The target is the pyrroloquinoline quinone biosynthesis peptide chaperone PqqD: MSEPSTDTSIPRLAVGCRVRTVSPDEAMLLVPEGALRLKGAASEIISLIDGQRSVNAITTLLQQKHPATDSSQIAAEVNQFLEKLHARSVLLYKD

The starting binder is a nanobody, numbered sequentially along its chain: EVQLVESGGGLVQTGGSLRLSCTASGSILGNLDRGWYRQVPGTQYELVAGIRLFGGINYEDSVKGRFTISRDNAKNTLYLQMNSLKPEDTGMYYCAGLGADGGPSSWGQGTQVTVSS

All structures and effects on binding here are computed predictions, untested by experiment.

## Design 1: I28D + G103D

Relative to the starting nanobody, I28D + G103D makes a roughly equivalent predicted binder. In CDR1, I28 rested against the target's R88, while the aspartate only grazes its K84. The binder shifts, and its L29 settles against target K84, L85 and R88, perhaps offsetting the loss. D103 in CDR3 merely brushes target K39. The starting design remains the incumbent.

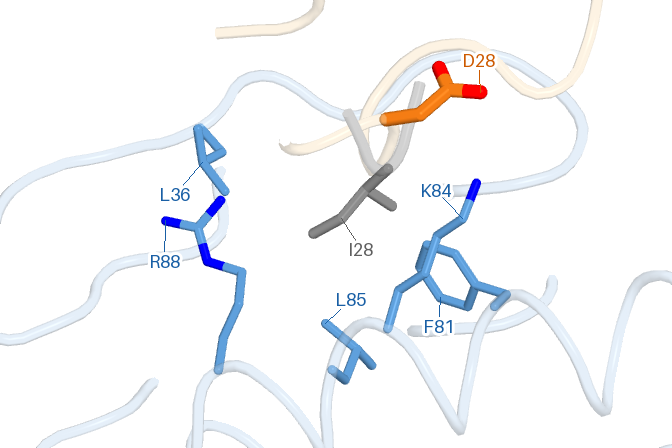
I28D, with the old side chain in gray, the new in orange, and target residues including K84, L85 and R88 in blue. The close-ups each come from a single predicted structure, whose polar contacts are dashed; the text follows the consensus of the predictions, so the two can differ.

## Design 2: N31K + L53R + A100P

N31K + L53R + A100P probably leaves the nanobody binding far less tightly, and the model cannot place it reliably. L53 in CDR2 lay against target A41, T69, Q73 and E77, a patch that may not accommodate a long, charged arginine. But the lysine near target K84 or the stiff proline in CDR3 could also contribute. None is kept.

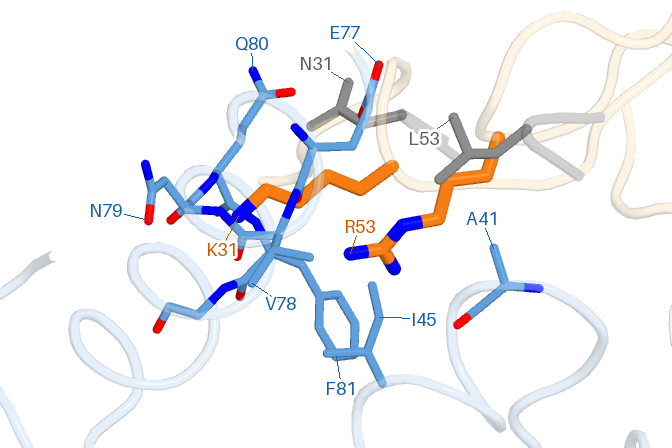
L53R and N31K, overlaid on the earlier pose near target A41, E77 and F81.

## Design 3: F54V + A100Y

F54V + A100Y is expected to lower affinity, with no dependable pose. F54 in CDR2 nestles among target A41, E44, L62, H66 and I74, and valine is probably too short to span them. A100 had no stable contact, though a bulky tyrosine there may carry its own cost. The incumbent stands.

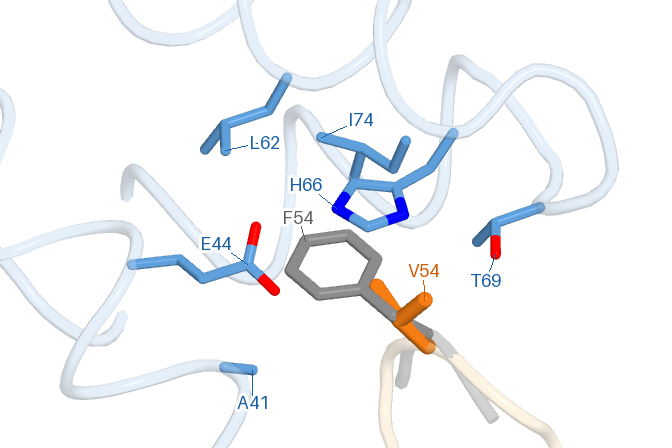
F54V, overlaid on the earlier pose near target L62, H66 and I74.

## Design 4: I28V + L29V + F54L

In this model, I28V + L29V + F54L appears to leave the nanobody much worse at binding, its position unresolved. All three side chains stay hydrophobic but shrink: I28 at target R88, L29 at the edge of target L38 and A42, and F54 in its pocket. Greasiness alone seems insufficient, and the set is dropped.

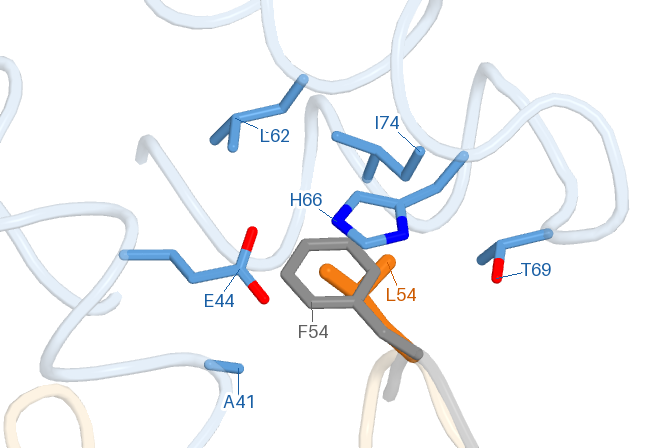
F54L, overlaid on the earlier pose near target A41, L62 and I74.

## Design 5: L32G + F54H

Should L32G + F54H be made, recognition is predicted to deteriorate sharply. No convincing complex emerges. Glycine removes the CDR1 side chain that covered target A42, E77 and F81, while histidine puts a smaller, more polar ring beside target L62 and I74. Either could undermine the hydrophobic contact, and neither is retained.

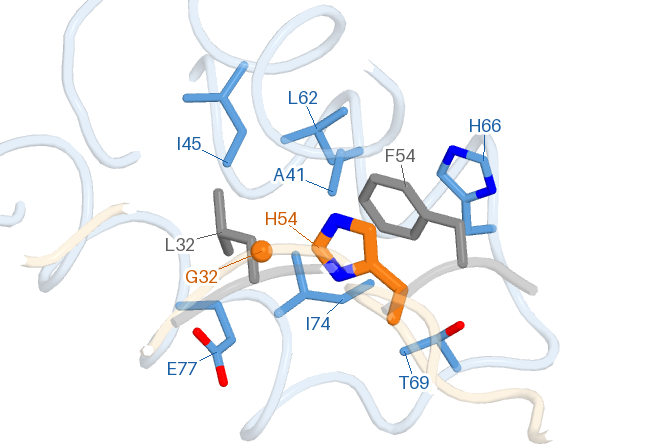
F54H and L32G, overlaid on the earlier pose near target A41, I74 and E77.

## Design 6: N31I + D101G + G103Q

The computed verdict on N31I + D101G + G103Q is essentially unchanged binding. Position 31 loses its faint contacts, Q103 finds no lasting partner, and glycine gives up D101's salt bridge to target K39. The pose moves and the binder's L32 picks up target A41. That salt bridge seems dispensable here, but the incumbent stays.

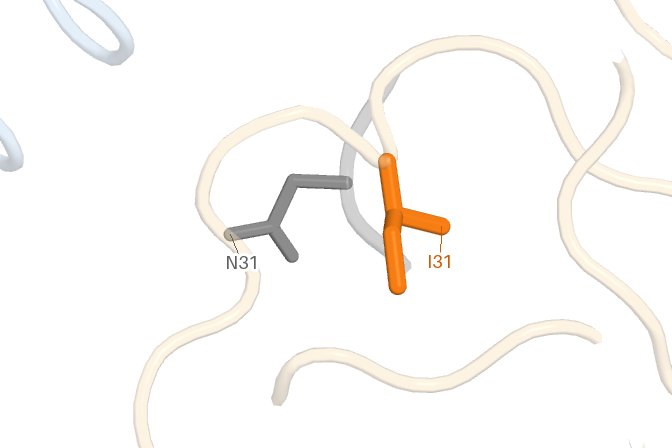
N31I, with the old binder overlaid on the new pose and no target residue close enough to draw.

## Design 7: I28D + L32I

Relative to the incumbent, I28D + L32I makes a better predicted binder. I32 keeps target A42 and F81 and trades E77 for A41, a more hydrophobic setting. The binder shifts, D28 forms a backbone hydrogen bond to target K84, and the binder's L29 lies against target K84, L85 and R88. Design 1 gained those L29 contacts without benefit, which points toward L32I without isolating it. This becomes the incumbent.

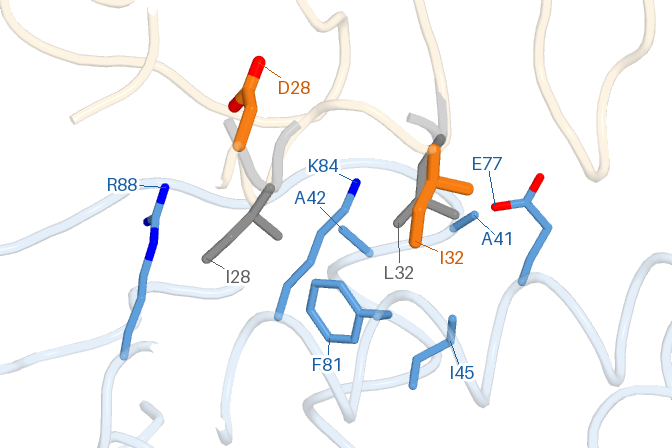
L32I and I28D beside target A41, A42, F81 and K84.

## Design 8: L29M + L53Y

L29M + L53Y probably leaves the nanobody binding much less tightly, without a trustworthy pose. L29 now sits among target L36, F81, K84, L85 and R88, where flexible methionine may fit less snugly. Tyrosine may also crowd L53's site by target A41 and T69. Both leucines stay.

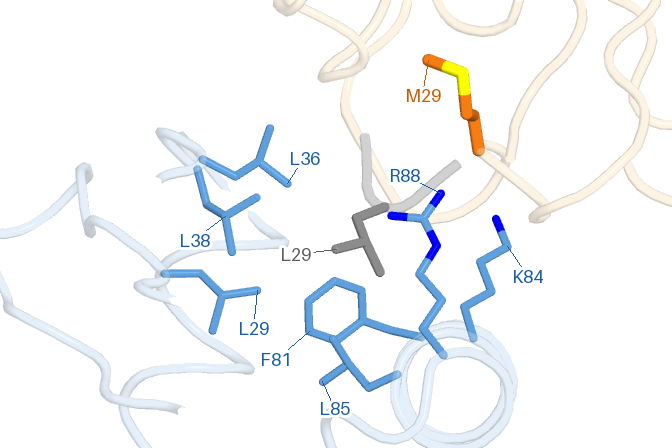
L29M, overlaid on the earlier pose near target L36, F81 and L85.

## Design 9: D28N + L98Y

D28N + L98Y is expected to leave affinity about intact. N28 keeps the backbone hydrogen bond to target K84, suggesting that the negative charge is unnecessary. In CDR3, Y98 only skims target K39, as leucine did. A salt bridge appears between the binder's R52 and target D25, to no evident advantage, and design 7 remains the incumbent.

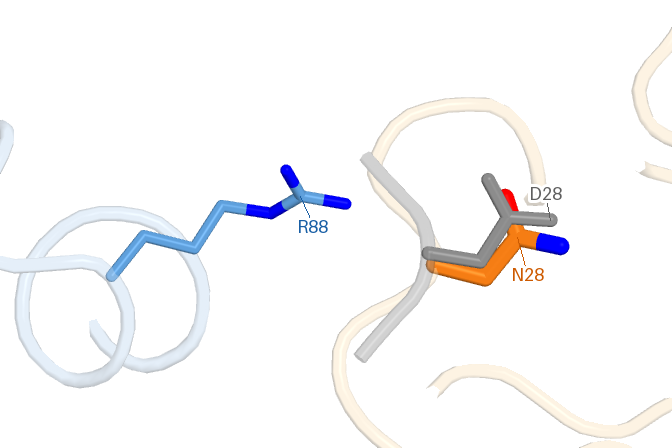
D28N beside target R88.

## Design 10: D28S + D33Y + A100S

In this model, D28S + D33Y + A100S appears to leave the nanobody far worse at binding, with no settled placement. D33 in CDR1 hydrogen bonds to the backbone of target A41, near the start of a helix, where a short carboxylate is a natural partner. Tyrosine is unlikely to reproduce that geometry, though the two serines cannot be cleared. All are discarded.

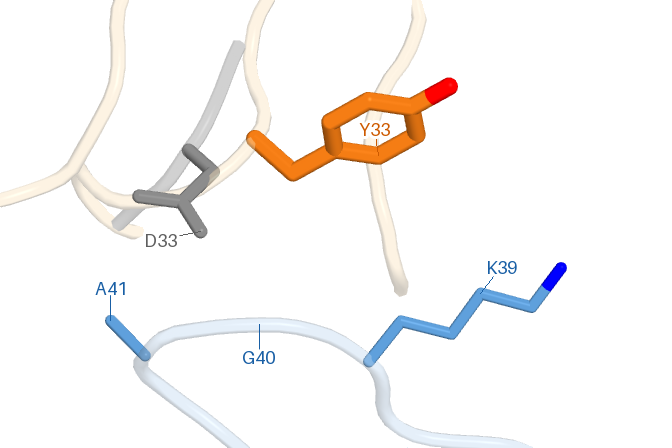
D33Y, overlaid on the earlier pose near target K39, G40 and A41.

## Design 11: N31G + D101W

Should N31G + D101W be made, recognition is predicted to deteriorate. In the incumbent, D101 holds target R37 through both a salt bridge and a backbone hydrogen bond. Tryptophan loses both and only brushes the arginine. Position 31 stays marginal at target K84, so CDR3 looks the likelier cause. The pair is set aside.

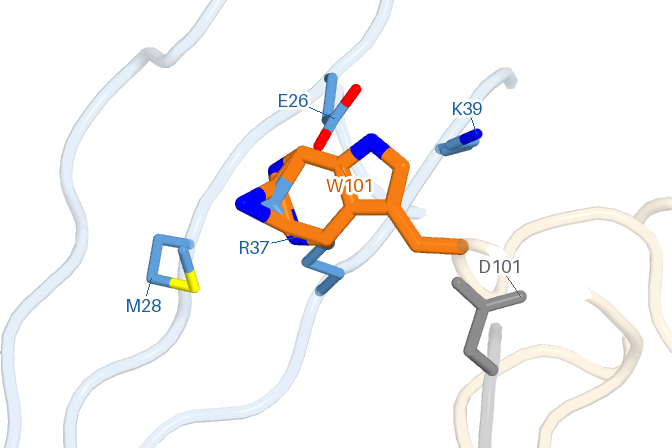
D101W near target R37 and K39, with the old binder overlaid on the new pose.

## Design 12: D28I + A100I

The computed verdict on D28I + A100I is improved binding. Restoring I28 gives up the hydrogen bond to target K84, while I100 only lightly touches target R37 and L38. The binder's D101 gains contact with target K39. A β-branched residue might steady CDR3 along this target strand, but the contacts do not clearly explain the gain. This is the new incumbent.

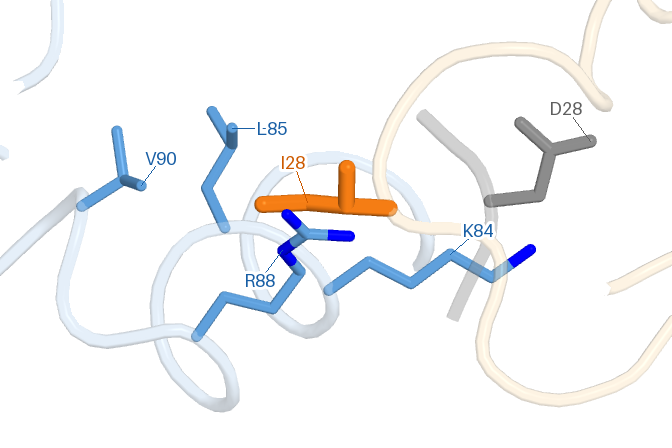
D28I beside target K84, L85 and R88.

## Design 13: I28E + F54Q + L98D

Relative to the incumbent, I28E + F54Q + L98D makes a far poorer predicted binder that the model cannot dock with confidence. I28 and L98 had only glancing contacts, with target K84 and K39. F54 had much more to lose, and polar glutamine seems ill suited to target L62 and I74, although the new charges may also matter. Nothing carries forward.

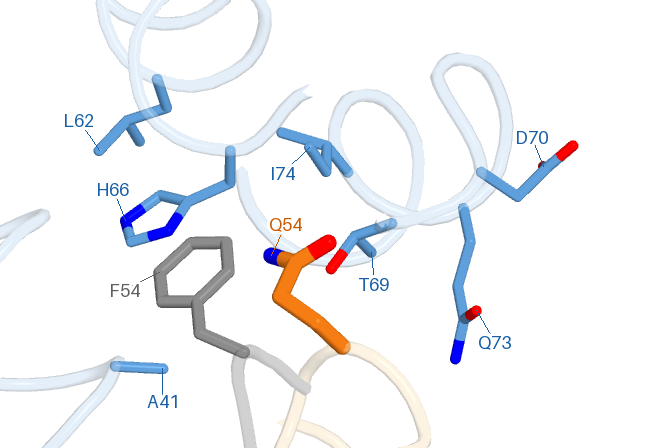
F54Q, overlaid on the earlier pose near target L62, H66 and I74.

## Design 14: D33T + I100Q

D33T + I100Q probably leaves the nanobody binding far less tightly, and its pose is uncertain. Threonine can hydrogen bond, but may lack the reach and charge that suit D33 to the backbone of target A41. Glutamine also removes a hydrophobic side chain near target L38. Design 12 holds.

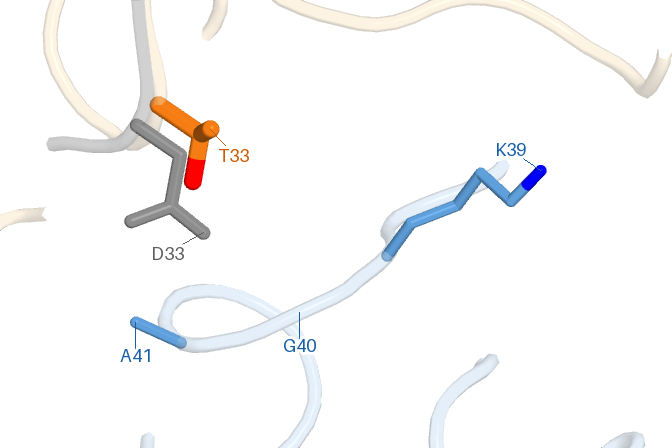
D33T, overlaid on the earlier pose near target K39, G40 and A41.

## Design 15: G26D + I28F + D101E

G26D + I28F + D101E is expected to raise affinity. E101 keeps the backbone hydrogen bond to target R37 and forms salt bridges with both R37 and K39, plausibly thanks to its extra methylene. The binder's I100 now packs against target L38. In CDR1, F28 restores the backbone hydrogen bond to target K84, which D26 grazes. The credit cannot be divided, and all three enter the incumbent.

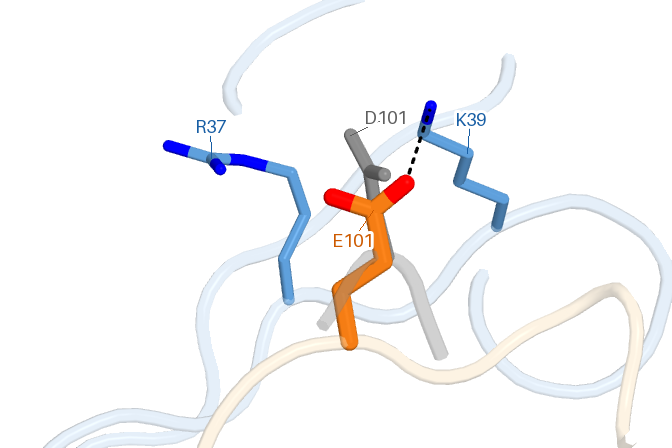
D101E beside target R37 and K39.

## Design 16: I32V + L98Y

In this model, I32V + L98Y appears to leave the nanobody much worse at binding. V32 still touches target A42 and F81 and adds A41, while Y98 remains peripheral, but F28 loses its hydrogen bond to target K84. These changes hardly explain so large a drop. L98Y was tolerated in design 9, hinting that the smaller valine is responsible. Neither is kept.

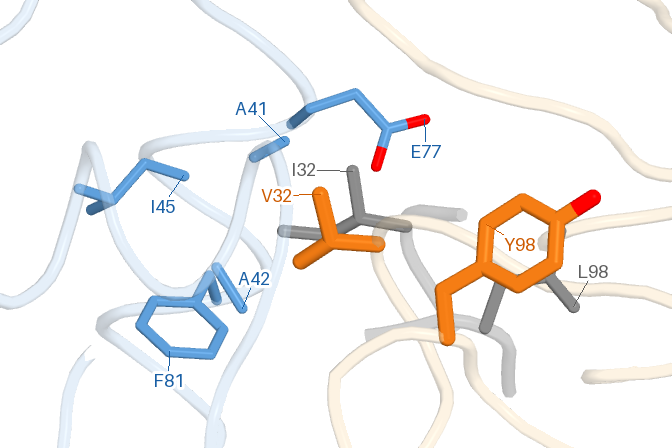
I32V + L98Y, with target A41, A42 and F81 shown.

## Design 17: F28Y + L29G + L98M

Should F28Y + L29G + L98M be made, recognition is predicted to deteriorate badly. Glycine abandons L29's packing on target K84, L85 and R88. Y28 moves against target V31, L36, L85, R88 and V90, apparently a poor substitute. M98 stays marginal, yet CDR3 loosens too: I100 leaves target L38, and E101 loses both bonds to target R37. The incumbent is unchanged.

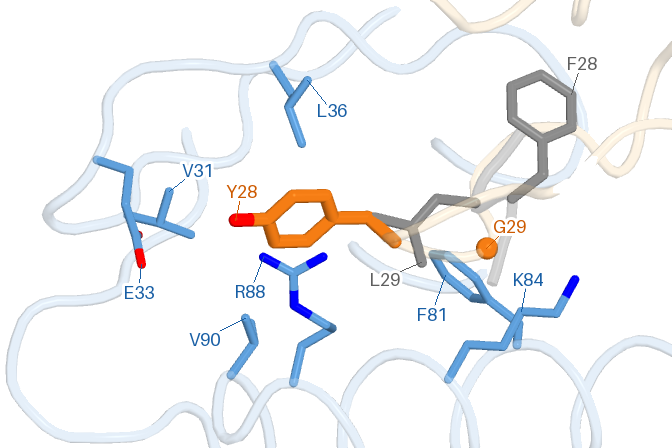
F28Y and L29G near target L36, F81 and R88, with the old binder overlaid on the new pose.

## Design 18: L29M + E101M

The computed verdict on L29M + E101M is greatly reduced binding. M29 makes no lasting contact, and uncharged M101 forfeits the salt bridges and backbone hydrogen bond at the target's strand. The pose shifts, bringing the binder's F28 onto target L36 and L85 and its D26 into a salt bridge with target R88, evidently without making up the loss. Both mutations are dropped.

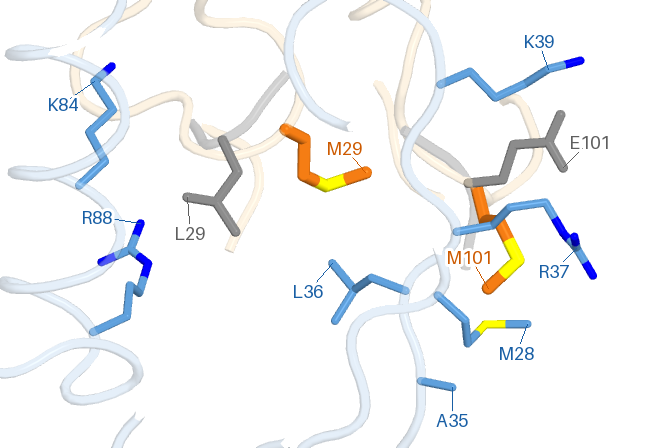
E101M and L29M near target R37, K39, K84 and R88.

## What the target wants

The overall best is design 15, predicted to bind far better than the start through a confidently modeled interface. It carries G26D + I28F + L32I + A100I + D101E: EVQLVESGGGLVQTGGSLRLSCTASDSFLGNIDRGWYRQVPGTQYELVAGIRLFGGINYEDSVKGRFTISRDNAKNTLYLQMNSLKPEDTGMYYCAGLGIEGGPSSWGQGTQVTVSS

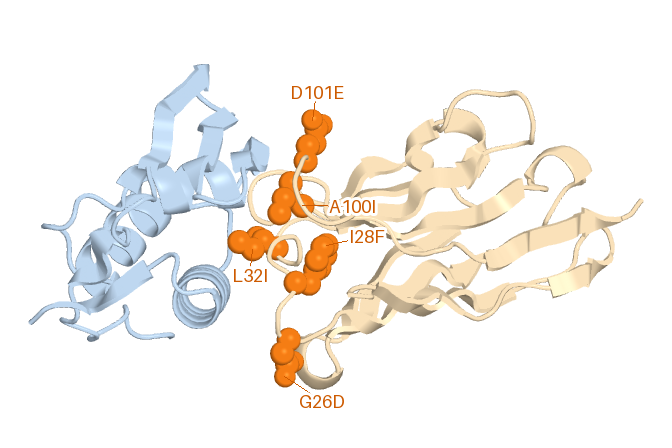
The final complex, with the target pale blue, the binder pale orange and the changed side chains as orange spheres.

The predictions favor well-fitted hydrophobic side chains on the target's helices: the binder's L29 against target K84, L85 and R88, I32 over A42 and F81, L53 by A41 and T69, and F54 among L62, H66 and I74. Around these, the binder's D33 bonds to the backbone of target A41, and framework R71 pairs with target E77. Binder positions 27 and 28 use their backbones to reach target R88 and K84, and 28 accepts varied side chains.

Along the target's strand, the predictions favor backbone pairing from the binder's G99 and E101, a hydrophobic residue at 100 against target L38, and an acid at 101 long enough to reach target R37 and K39.

They argue against shrinking binder position 32, replacing L29, D33, L53 or F54, or removing the acid at 101 once it engages target R37. Every design changed several residues together, so these preferences are inferences from combinations.